# Side-chain edits in a minibinder against a *Paenibacillus* carbohydrate-binding module

Target, a glycosyl hydrolase family 98 putative carbohydrate-binding module domain-containing protein: MLGKVKSFIFGFFACLLITGTSAYAMEPTMAGIYLRKITYMFDGIEKKPPQGSEGFIYQGSIYVPLRFVSKSLNKDIEWDDAKSTVWIGKGNADDYFSHQIPTRVEGDLKFEIGVANIGGNKYSHRGYKVSFPEKGNQGMLQFNLAGQYSKFDGFVGIDEYTKNSTALGTLKIIGDNRELLSFTNLKGGDQPKRFEVDLSGVSTLQILYTRDTGSDLTIDIADAILHHK

Starting binder, 79 residues: MEFPIIIDGKEDGYYYTVIITFDEDGNPIKLSIYIRKENDKSKKKKLALDMSVDEDGEPSMKAIDYKIALKILKALGLL

In silico complex, binder last:
């Protein structure tokens, strides 16, 4: 119970359904398998695989649905078809920035992981949408990357919700107390601006948000990816 | 059917309620934190943090008072 809740908080899982179609077989070889009901117990709790994805026994070994087992152990799983590689666990594949949780906040920033819309452009992946409290014109979100990533890219702009704001925004990307990139004069209604920054060796990522006036302003990071080393 | 877990408490000058909702398999799918300052005479708690995953595994979050939400989670041993 407690471990499951901790896993939920520390990680949003993207459950990737793997539908590989590559079958490079010579003539098929006939093989006997035992089709029998298999019960799966995880720490004393029975869990059932999806219908049609039951395991089987072949040559004395139990073959089990990999995604079912990984999900039951609260481990992320991703199939990379181009590399014929299954990644189990975190830190082995590119991550959407929206899957990161800030470890520190300053300036009482409010934020949402949700659908971003910048200049009329909608994004297929959820973005980080940051707004300011009634009083306060700057703040910071901090993320502990632990040196796992080599690159960070995405889009920055003002959310359509505040497109008519009279405030101008500033967004700075800071790695290990060093400014990596800044955007100034972000204005509602403008088209998104693309960014790409090198994160090699960066342990702590900070994003500094500023508005020049107290007008309501929502600054988005959209469709952003942290690339694994 | 799993029942939600509801935790009431006090942290750093706030009364809080944490609500955790589970799917049919007992996996958490939603966590919400509501807070009220101890001196707030309205007695209504307001949302501080909402976290969830949808059926496709995509995360959603709304953080209104994130600093206190983190303190509450740490105090509960959930961080």
């Amino acid at each position: 119970m407690l471990g499951k809740v901790k896993s939920f908080i520390f990680g949003f899982f993207a459950c990737l359904l793997i539908t590989g179609t590559s079958a490079y077989a010579m003539e098929p070889t006939m093989a006997g398998i035992y089709l029998r009901k298999i019960t799966y117990m995880f720490d004393g709790i029975e869990k059932k695989p999806p219908q049609g994805s039951e395991g089987f026994i072949y040559q004395g070994s139990i073959y089990v649905p990999l995604r079912f087992v990984s999900k039951s152990l609260n481990k992320d799983i991703e199939w990379d078809d181009a590399k014929s590689t299954v990644w189990i666990g975190k830190g082995n594949a590119d991550d959407y920035f929206s899957h990161q949780i800030p470890t520190r906040v300053e300036g009482d920033l409010k934020f949402e992981i949700g659908v971003a819309n910048i200049g009329g452009n909608k994004y297929s992946h959820r973005g980080y949408k940051v707004s300011f409290p009634e009083k306060g014109n700057q703040g910071m979100l901090q993320f502990n990357l632990a040196g796992q990533y080599s690159k960070f890219d995405g889009f920055v702009g003002i959310d359509e919700y505040t497109k008519n704001s009279t405030a101008l925004g500033t967004l700075k990307i800071i790695g290990d107390n060093r400014e990596l990139l800044s955007f100034t004069n972000l204005k509602g209604g403008d088209q998104p601006k693309r960014f790409e920054v090198d994160l090699s060796g960066v342990s702590t990522l900070q994003i500094l948000y500023t508005r020049d006036t107290g007008s309501d302003l929502t600054i988005d990071i959209a469709d952003a990816i942290l690339h694994h080393k | 059917m799993e029942f939600p877990i509801i935790i009431d408490g006090k942290e750093d000058g706030y009364y809080y309620t944490v609500i955790i909702t589970f799917d049919e398999d007992g996996n958490p799918i939603k966590l919400s934190i509501y807070i009220r300052k101890e001196n707030d005479k309205s007695k209504k708690k307001k949302l501080a943090l909402d976290m969830s995953v949808d059926e496709d595994g995509e995360p959603s979050m709304k953080a209104i008072d994130y600093k206190i939400a983190l303190k509450i989670l740490k105090a509960l041993g959930l961080l």

The site centered on the target strand carrying Phe111 and Ile113, with Ile101, Pro102, Val105, His99 and Arg126 nearby. Binder strand 5 paired with that strand through Met61 and Ala63, and Tyr66 reached the site from the binder's helix. Other binder residues lay against the target's hydrophobic N-terminal segment, from Met1 to Phe12.

All structures and binding changes described here are computational predictions, not experimental observations. Each trial was compared with the reference, the best design up to that point.

## 1. Binder positions 62 and 74

With leucine in place of Lys62 and arginine in place of Lys74, the predicted effect was positive, and this design became the reference. Position 62, on strand 5, only grazed target Phe111 and Glu112 with either side chain. In the helix, Lys74 had lacked a stable contact, whereas Arg74 hydrogen-bonded to the backbone of target Thr103, an interaction suited to its long reach and guanidinium group.

Binder Asn27 also gained a hydrogen bond to target Lys4, while binder Ile5 and Leu78 lost contact with target Met1 and Leu2. The arginine bond was a plausible source of the gain, but neither edit was tested alone.

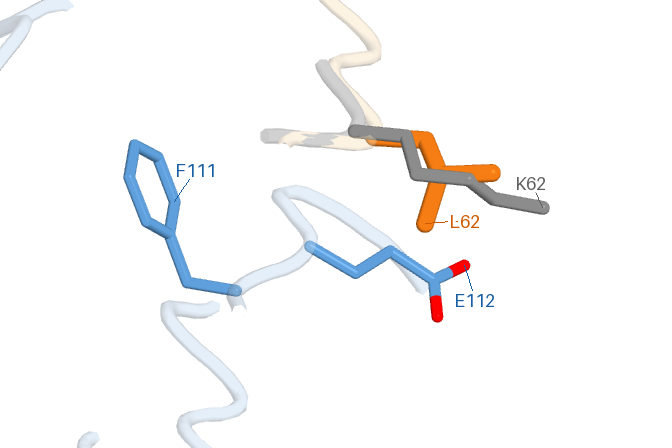
Leucine in place of Lys62 beside target Phe111 and Glu112, with the old side chain gray, the new one orange and target residues blue. In every panel, a dashed line is a polar contact in that particular model; a bond that most other predictions lack is treated as absent in the text.

## 2. Binder position 51

Tryptophan in place of Met51 was computed to be favorable and was carried forward with Leu62 and Arg74. Met51, on strand 4, had rested against target Phe8, Ile9 and Phe12, but Trp51 made no lasting target contact. The binder shifted, its Ile20 and Phe22 left the target's N-terminal segment, and its Glu58 gained a hydrogen bond to target His99. The benefit therefore appeared indirect, perhaps arising from the new placement or from the large ring's effect on the binder's own fold.

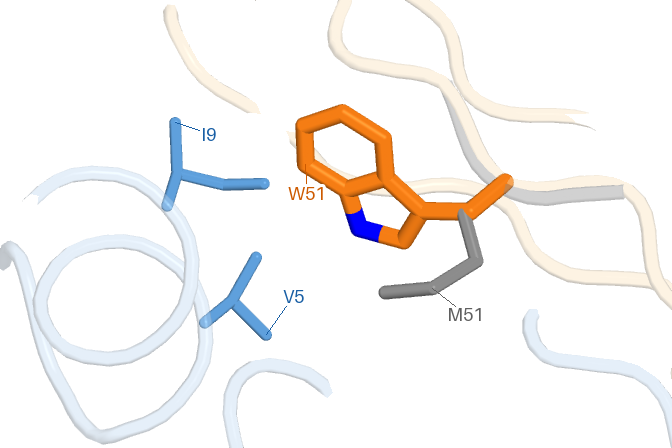
Tryptophan in place of Met51 with target Val5 and Ile9, the old binder superimposed on the new pose.

## 3. Binder positions 61 and 79

Phenylalanine in place of Met61, together with alanine in place of Leu79, was far inferior by the score. Phe61 kept methionine's contacts with target Ile101, Phe111 and Ile113, including the backbone bond to Ile113. Position 79 had no regular partner in either form.

In the shifted pose, binder Leu62 and Ile64 met target Glu112 and Lys110, but binder Glu58 lost its bonds to His99 and Arg126. A rigid ring may have fitted this hydrophobic patch less well than flexible methionine, although the alanine could also have contributed.

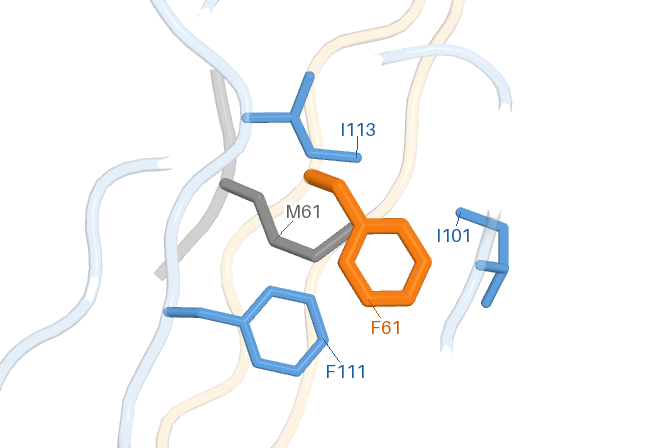
Phenylalanine in place of Met61 among target Ile101, Phe111 and Ile113.

## 4. Binder position 70

The predicted effect of valine in place of Leu70 was negative. Leucine, in the helix, had lightly touched target Pro102, Thr103 and Arg104, and the shorter valine brushed only the first two. The pose moved, and binder Glu58 lost its bond to target His99. Valine branches at the β-carbon and suits helices less well than leucine, which may have mattered more than these faint contacts.

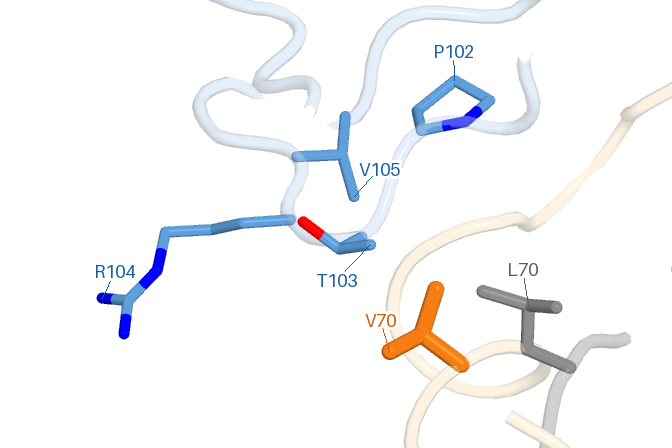
Valine in place of Leu70 near target Pro102, Thr103, Arg104 and Val105.

## 5. Binder positions 22 and 27

Valine in place of Phe22 and glutamate in place of Asn27 left the prediction essentially unchanged, and the reference stood. Neither position, on strand 2 and in a loop respectively, engaged the target steadily before or after. Despite a change of pose, the smaller side chain and added charge seemed to be tolerated together.

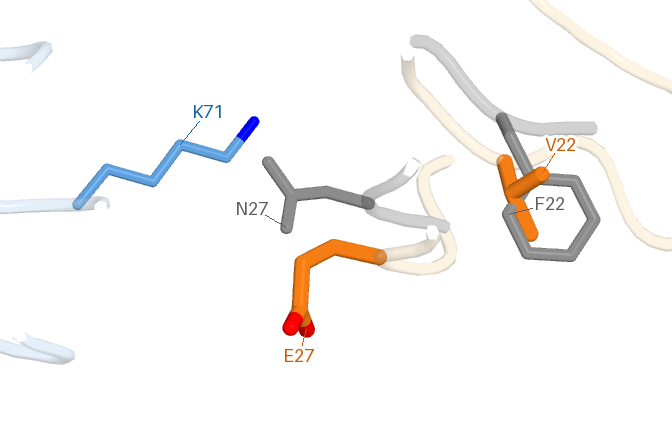
Valine in place of Phe22 and glutamate in place of Asn27 with target Lys71, the old binder superimposed on the new pose.

## 6. Binder positions 50 and 51

Glutamate in place of Asp50, with methionine in place of Trp51, was computed to be strongly unfavorable. Position 50, on strand 4, had no stable target contact with either acid. Met51 regained contact with target Phe12, but the binder moved and its Glu58 lost the bond to target His99. This agreed with the preference for tryptophan in trial 2, though the glutamate's share was unknown.

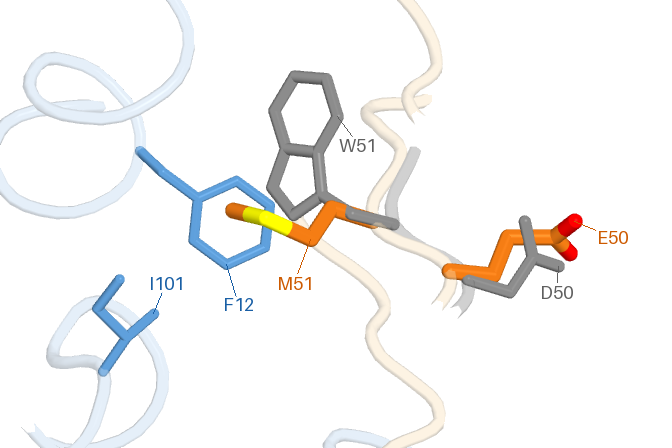
Methionine in place of Trp51 and glutamate in place of Asp50 with target Phe12 and Ile101, the old binder superimposed on the new pose.

## 7. Binder positions 20 and 59

A design with leucine in place of Ile20 and aspartate in place of Pro59 was inferior by the score. Position 20, on strand 2, remained without a consistent target partner. On strand 5, Pro59 had lain against target His99 while its backbone bonded to Arg126. Aspartate kept the backbone bond but lost His99, and the neighboring Glu58 lost both target partners as the pose changed. Proline's rigid ring may have held this stretch in position, although the edits were not separated.

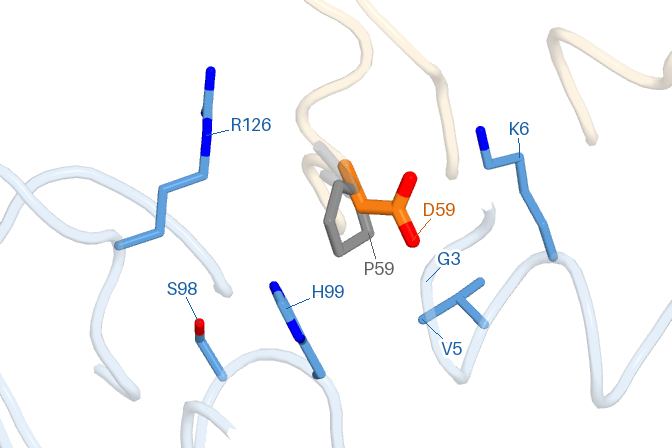
Aspartate in place of Pro59, with target residues including Ser98, His99 and Arg126.

## 8. Binder position 3

Tyrosine in place of Phe3 was computed to be about neutral and was not retained. Neither ring made a persistent target contact from this loop. The pose shifted, but the added hydroxyl found no steady partner on the target.

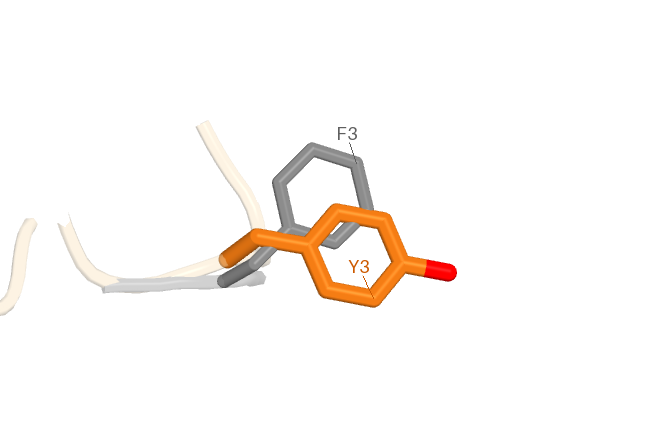
Tyrosine in place of Phe3, the old binder superimposed on the new pose, with no target residue close enough to draw.

## 9. Binder position 61

Glutamine in place of Met61 had a strongly negative predicted effect. The variant could not be placed reliably on the target, so its contacts were unknown. Glutamine is close to methionine in length and flexibility but ends in a polar amide. Burying that group among target Ile101, Phe111 and Ile113 would probably be costly, suggesting that the position needed hydrophobicity as well as reach.

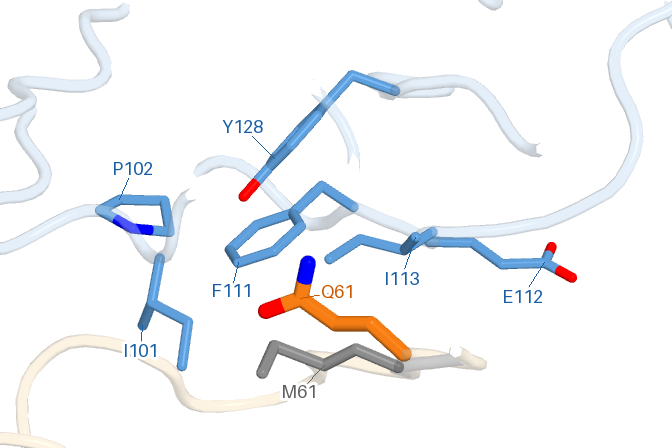
Glutamine in place of Met61 near target Ile101, Phe111 and Ile113, the variant superimposed on the earlier design's pose.

## 10. Binder position 28

With serine in place of Pro28, the score was about level, and the reference was kept. This loop position had no stable target contact in either form. In the altered pose, binder Ile29 reached target Phe13, and binder Trp51 and Leu79 met target Ile101 while Met61 lost it. These exchanges brought no net predicted benefit.

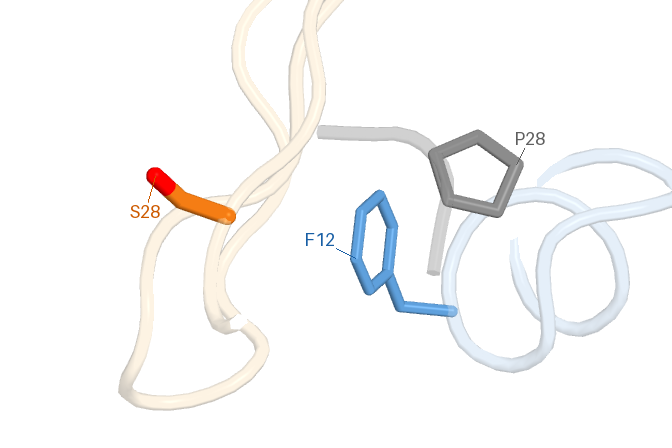
Serine in place of Pro28 with target Phe12, the old binder superimposed on the new pose.

## 11. Binder position 70

Isoleucine in place of Leu70 was computed to be unfavorable. The binder shifted, and isoleucine settled against target Arg104, where leucine had only skimmed Pro102, Thr103 and Arg104. A firmer contact was thus not enough. Isoleucine matches leucine in size but shares valine's β-branching, so both results pointed to a preference for leucine's shape in this helix.

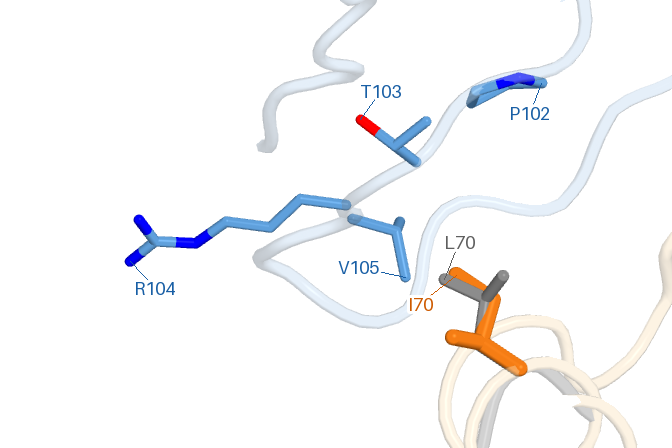
Isoleucine in place of Leu70 near target Pro102, Thr103, Arg104 and Val105, the old binder superimposed on the new pose.

## 12. Binder position 4

Leucine in place of Pro4 proved far inferior by the score. The pose changed, but neither residue held a contact with the target, so the contacts did not explain the loss. Proline may have constrained this loop in a way that supported the binder's fold.

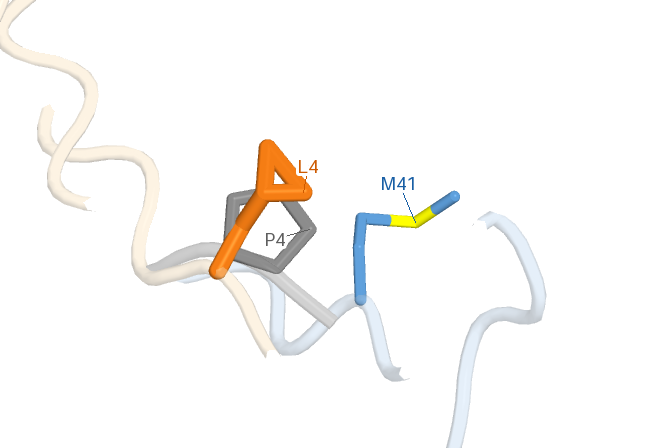
Leucine in place of Pro4 with target Met41, the old binder superimposed on the new pose.

## 13. Binder position 59

For glutamate in place of Pro59, the predicted effect was negative. Like aspartate, it kept the backbone bond to target Arg126 and gave up the contact with His99, while the binder moved and its Glu58 lost both bonds. Here the edit stood alone, strengthening the inference that proline's ring served this position better than an acid, even with a target arginine nearby.

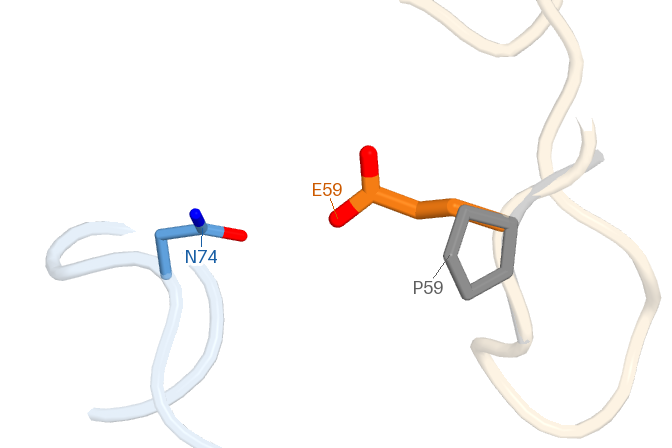
Glutamate in place of Pro59 with target Asn74, the old binder superimposed on the new pose.

## 14. Binder positions 25 and 58

Tryptophan in place of Asp25 and aspartate in place of Glu58 made little difference to the prediction and were not adopted. Loop position 25 had no steady hold on the target either way. In a shifted pose, the shorter Asp58 kept its backbone bond to target Arg126 but no longer bonded to His99. Unless the tryptophan compensated, the His99 bond was dispensable, and its loss in earlier trials may have been a symptom of movement more than a cause of decline.

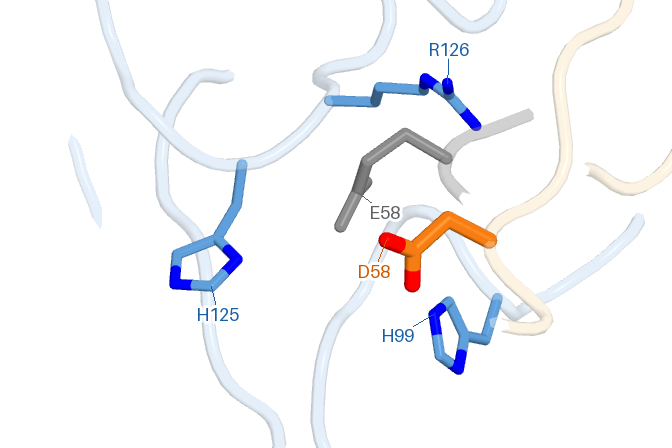
Aspartate in place of Glu58 near target His99, His125 and Arg126.

## 15. Binder positions 4 and 66

Leucine in place of Pro4, combined with methionine in place of Tyr66, was computed to be highly unfavorable. Position 4 again lacked a target contact. Tyr66 had lain against target Pro102, Val105 and Phe111 and hydrogen-bonded to the Pro102 backbone. Methionine, having no hydroxyl, retained only the nonpolar contacts with Val105 and Phe111.

As the pose moved, binder Lys67 met target Val105 and Glu106, and binder Glu58 lost His99. Because Leu4 alone had caused a large predicted loss, the cost of removing the tyrosine could not be determined.

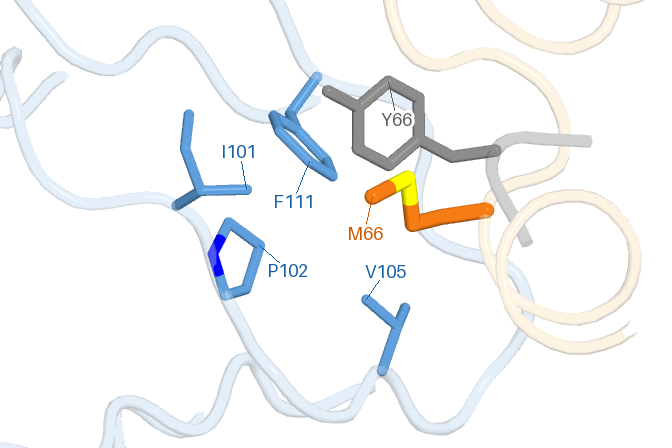
Methionine in place of Tyr66 among target Ile101, Pro102, Val105 and Phe111.

## 16. Binder position 63

The predicted effect of leucine in place of Ala63 was sharply negative, and no dependable bound arrangement emerged. Ala63 had formed a backbone hydrogen bond with target Phe111 and sat against that residue. Its methyl group probably filled the available space, so that a larger side chain would obstruct the pairing of the strands.

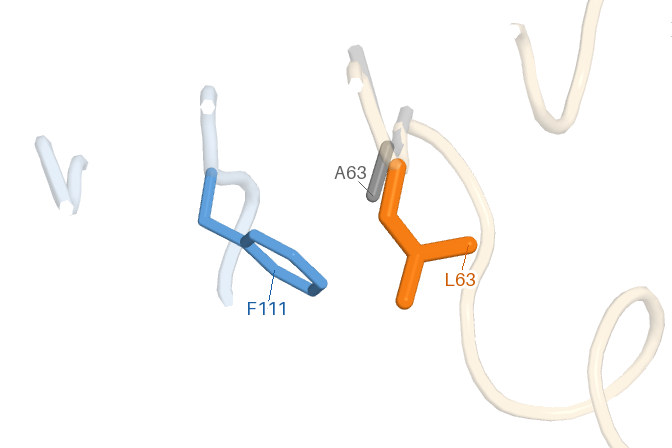
Leucine in place of Ala63 beside target Phe111, the variant superimposed on the earlier design's pose.

## 17. Binder positions 61 and 74

Isoleucine in place of Met61, with lysine in place of Arg74, was markedly inferior by the score. In the shifted pose, Ile61 retained target Phe111 and Ile113, including the backbone bond, but did not reach Ile101. Lys74 merely brushed target Thr103, where arginine had formed a hydrogen bond. Both replacements had less reach than the originals, and either or both could have caused the loss.

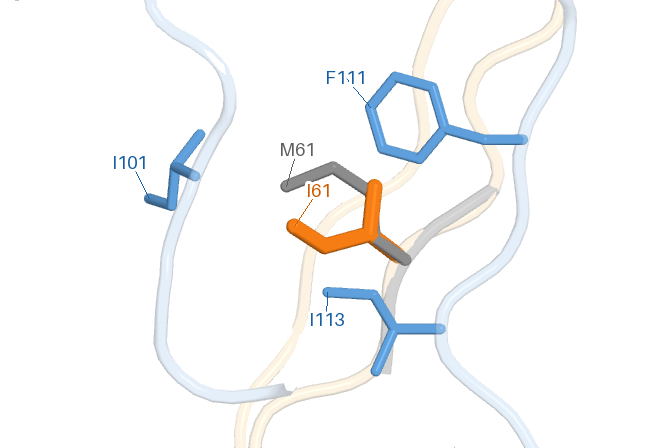
Isoleucine in place of Met61 among target Ile101, Phe111 and Ile113.

## The final design and what the target wants

The best design was that of trial 2, carrying Trp51, Leu62 and Arg74. It was computed to be far superior to the start, and its interface was modelled with confidence.

Final binder: MEFPIIIDGKEDGYYYTVIITFDEDGNPIKLSIYIRKENDKSKKKKLALDWSVDEDGEPSMLAIDYKIALKILRALGLL

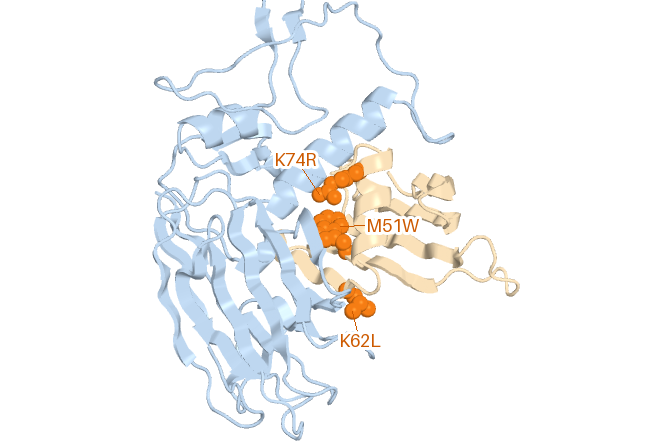
The whole final complex, with the target pale blue, the binder pale orange and the side chains that differ from the start as orange spheres.

The predictions favored a binder strand paired with the backbone of target Phe111 and Ile113. On that strand, position 61 was best served by flexible, hydrophobic methionine and position 63 by small alanine. Pro59 lay against target His99 and, with binder Asp54, Glu58 and Ser60, engaged target Arg126.

From the binder's helix, Tyr66 covered target Pro102, Val105 and Phe111, Lys67 formed a salt bridge with Asp108, and Arg74 bonded to the Thr103 backbone, although their individual contributions were not isolated. Pro4, Trp51 and Leu70 were preferred despite little or no direct contact.

The predictions argued against a polar side chain at 61, bulk at 63, acids at 59, β-branching at 70 and leucine at 4. Phenylalanine and isoleucine at 61 were also suspect, though tested only alongside other edits. Contact with the target's N-terminal segment did not appear necessary.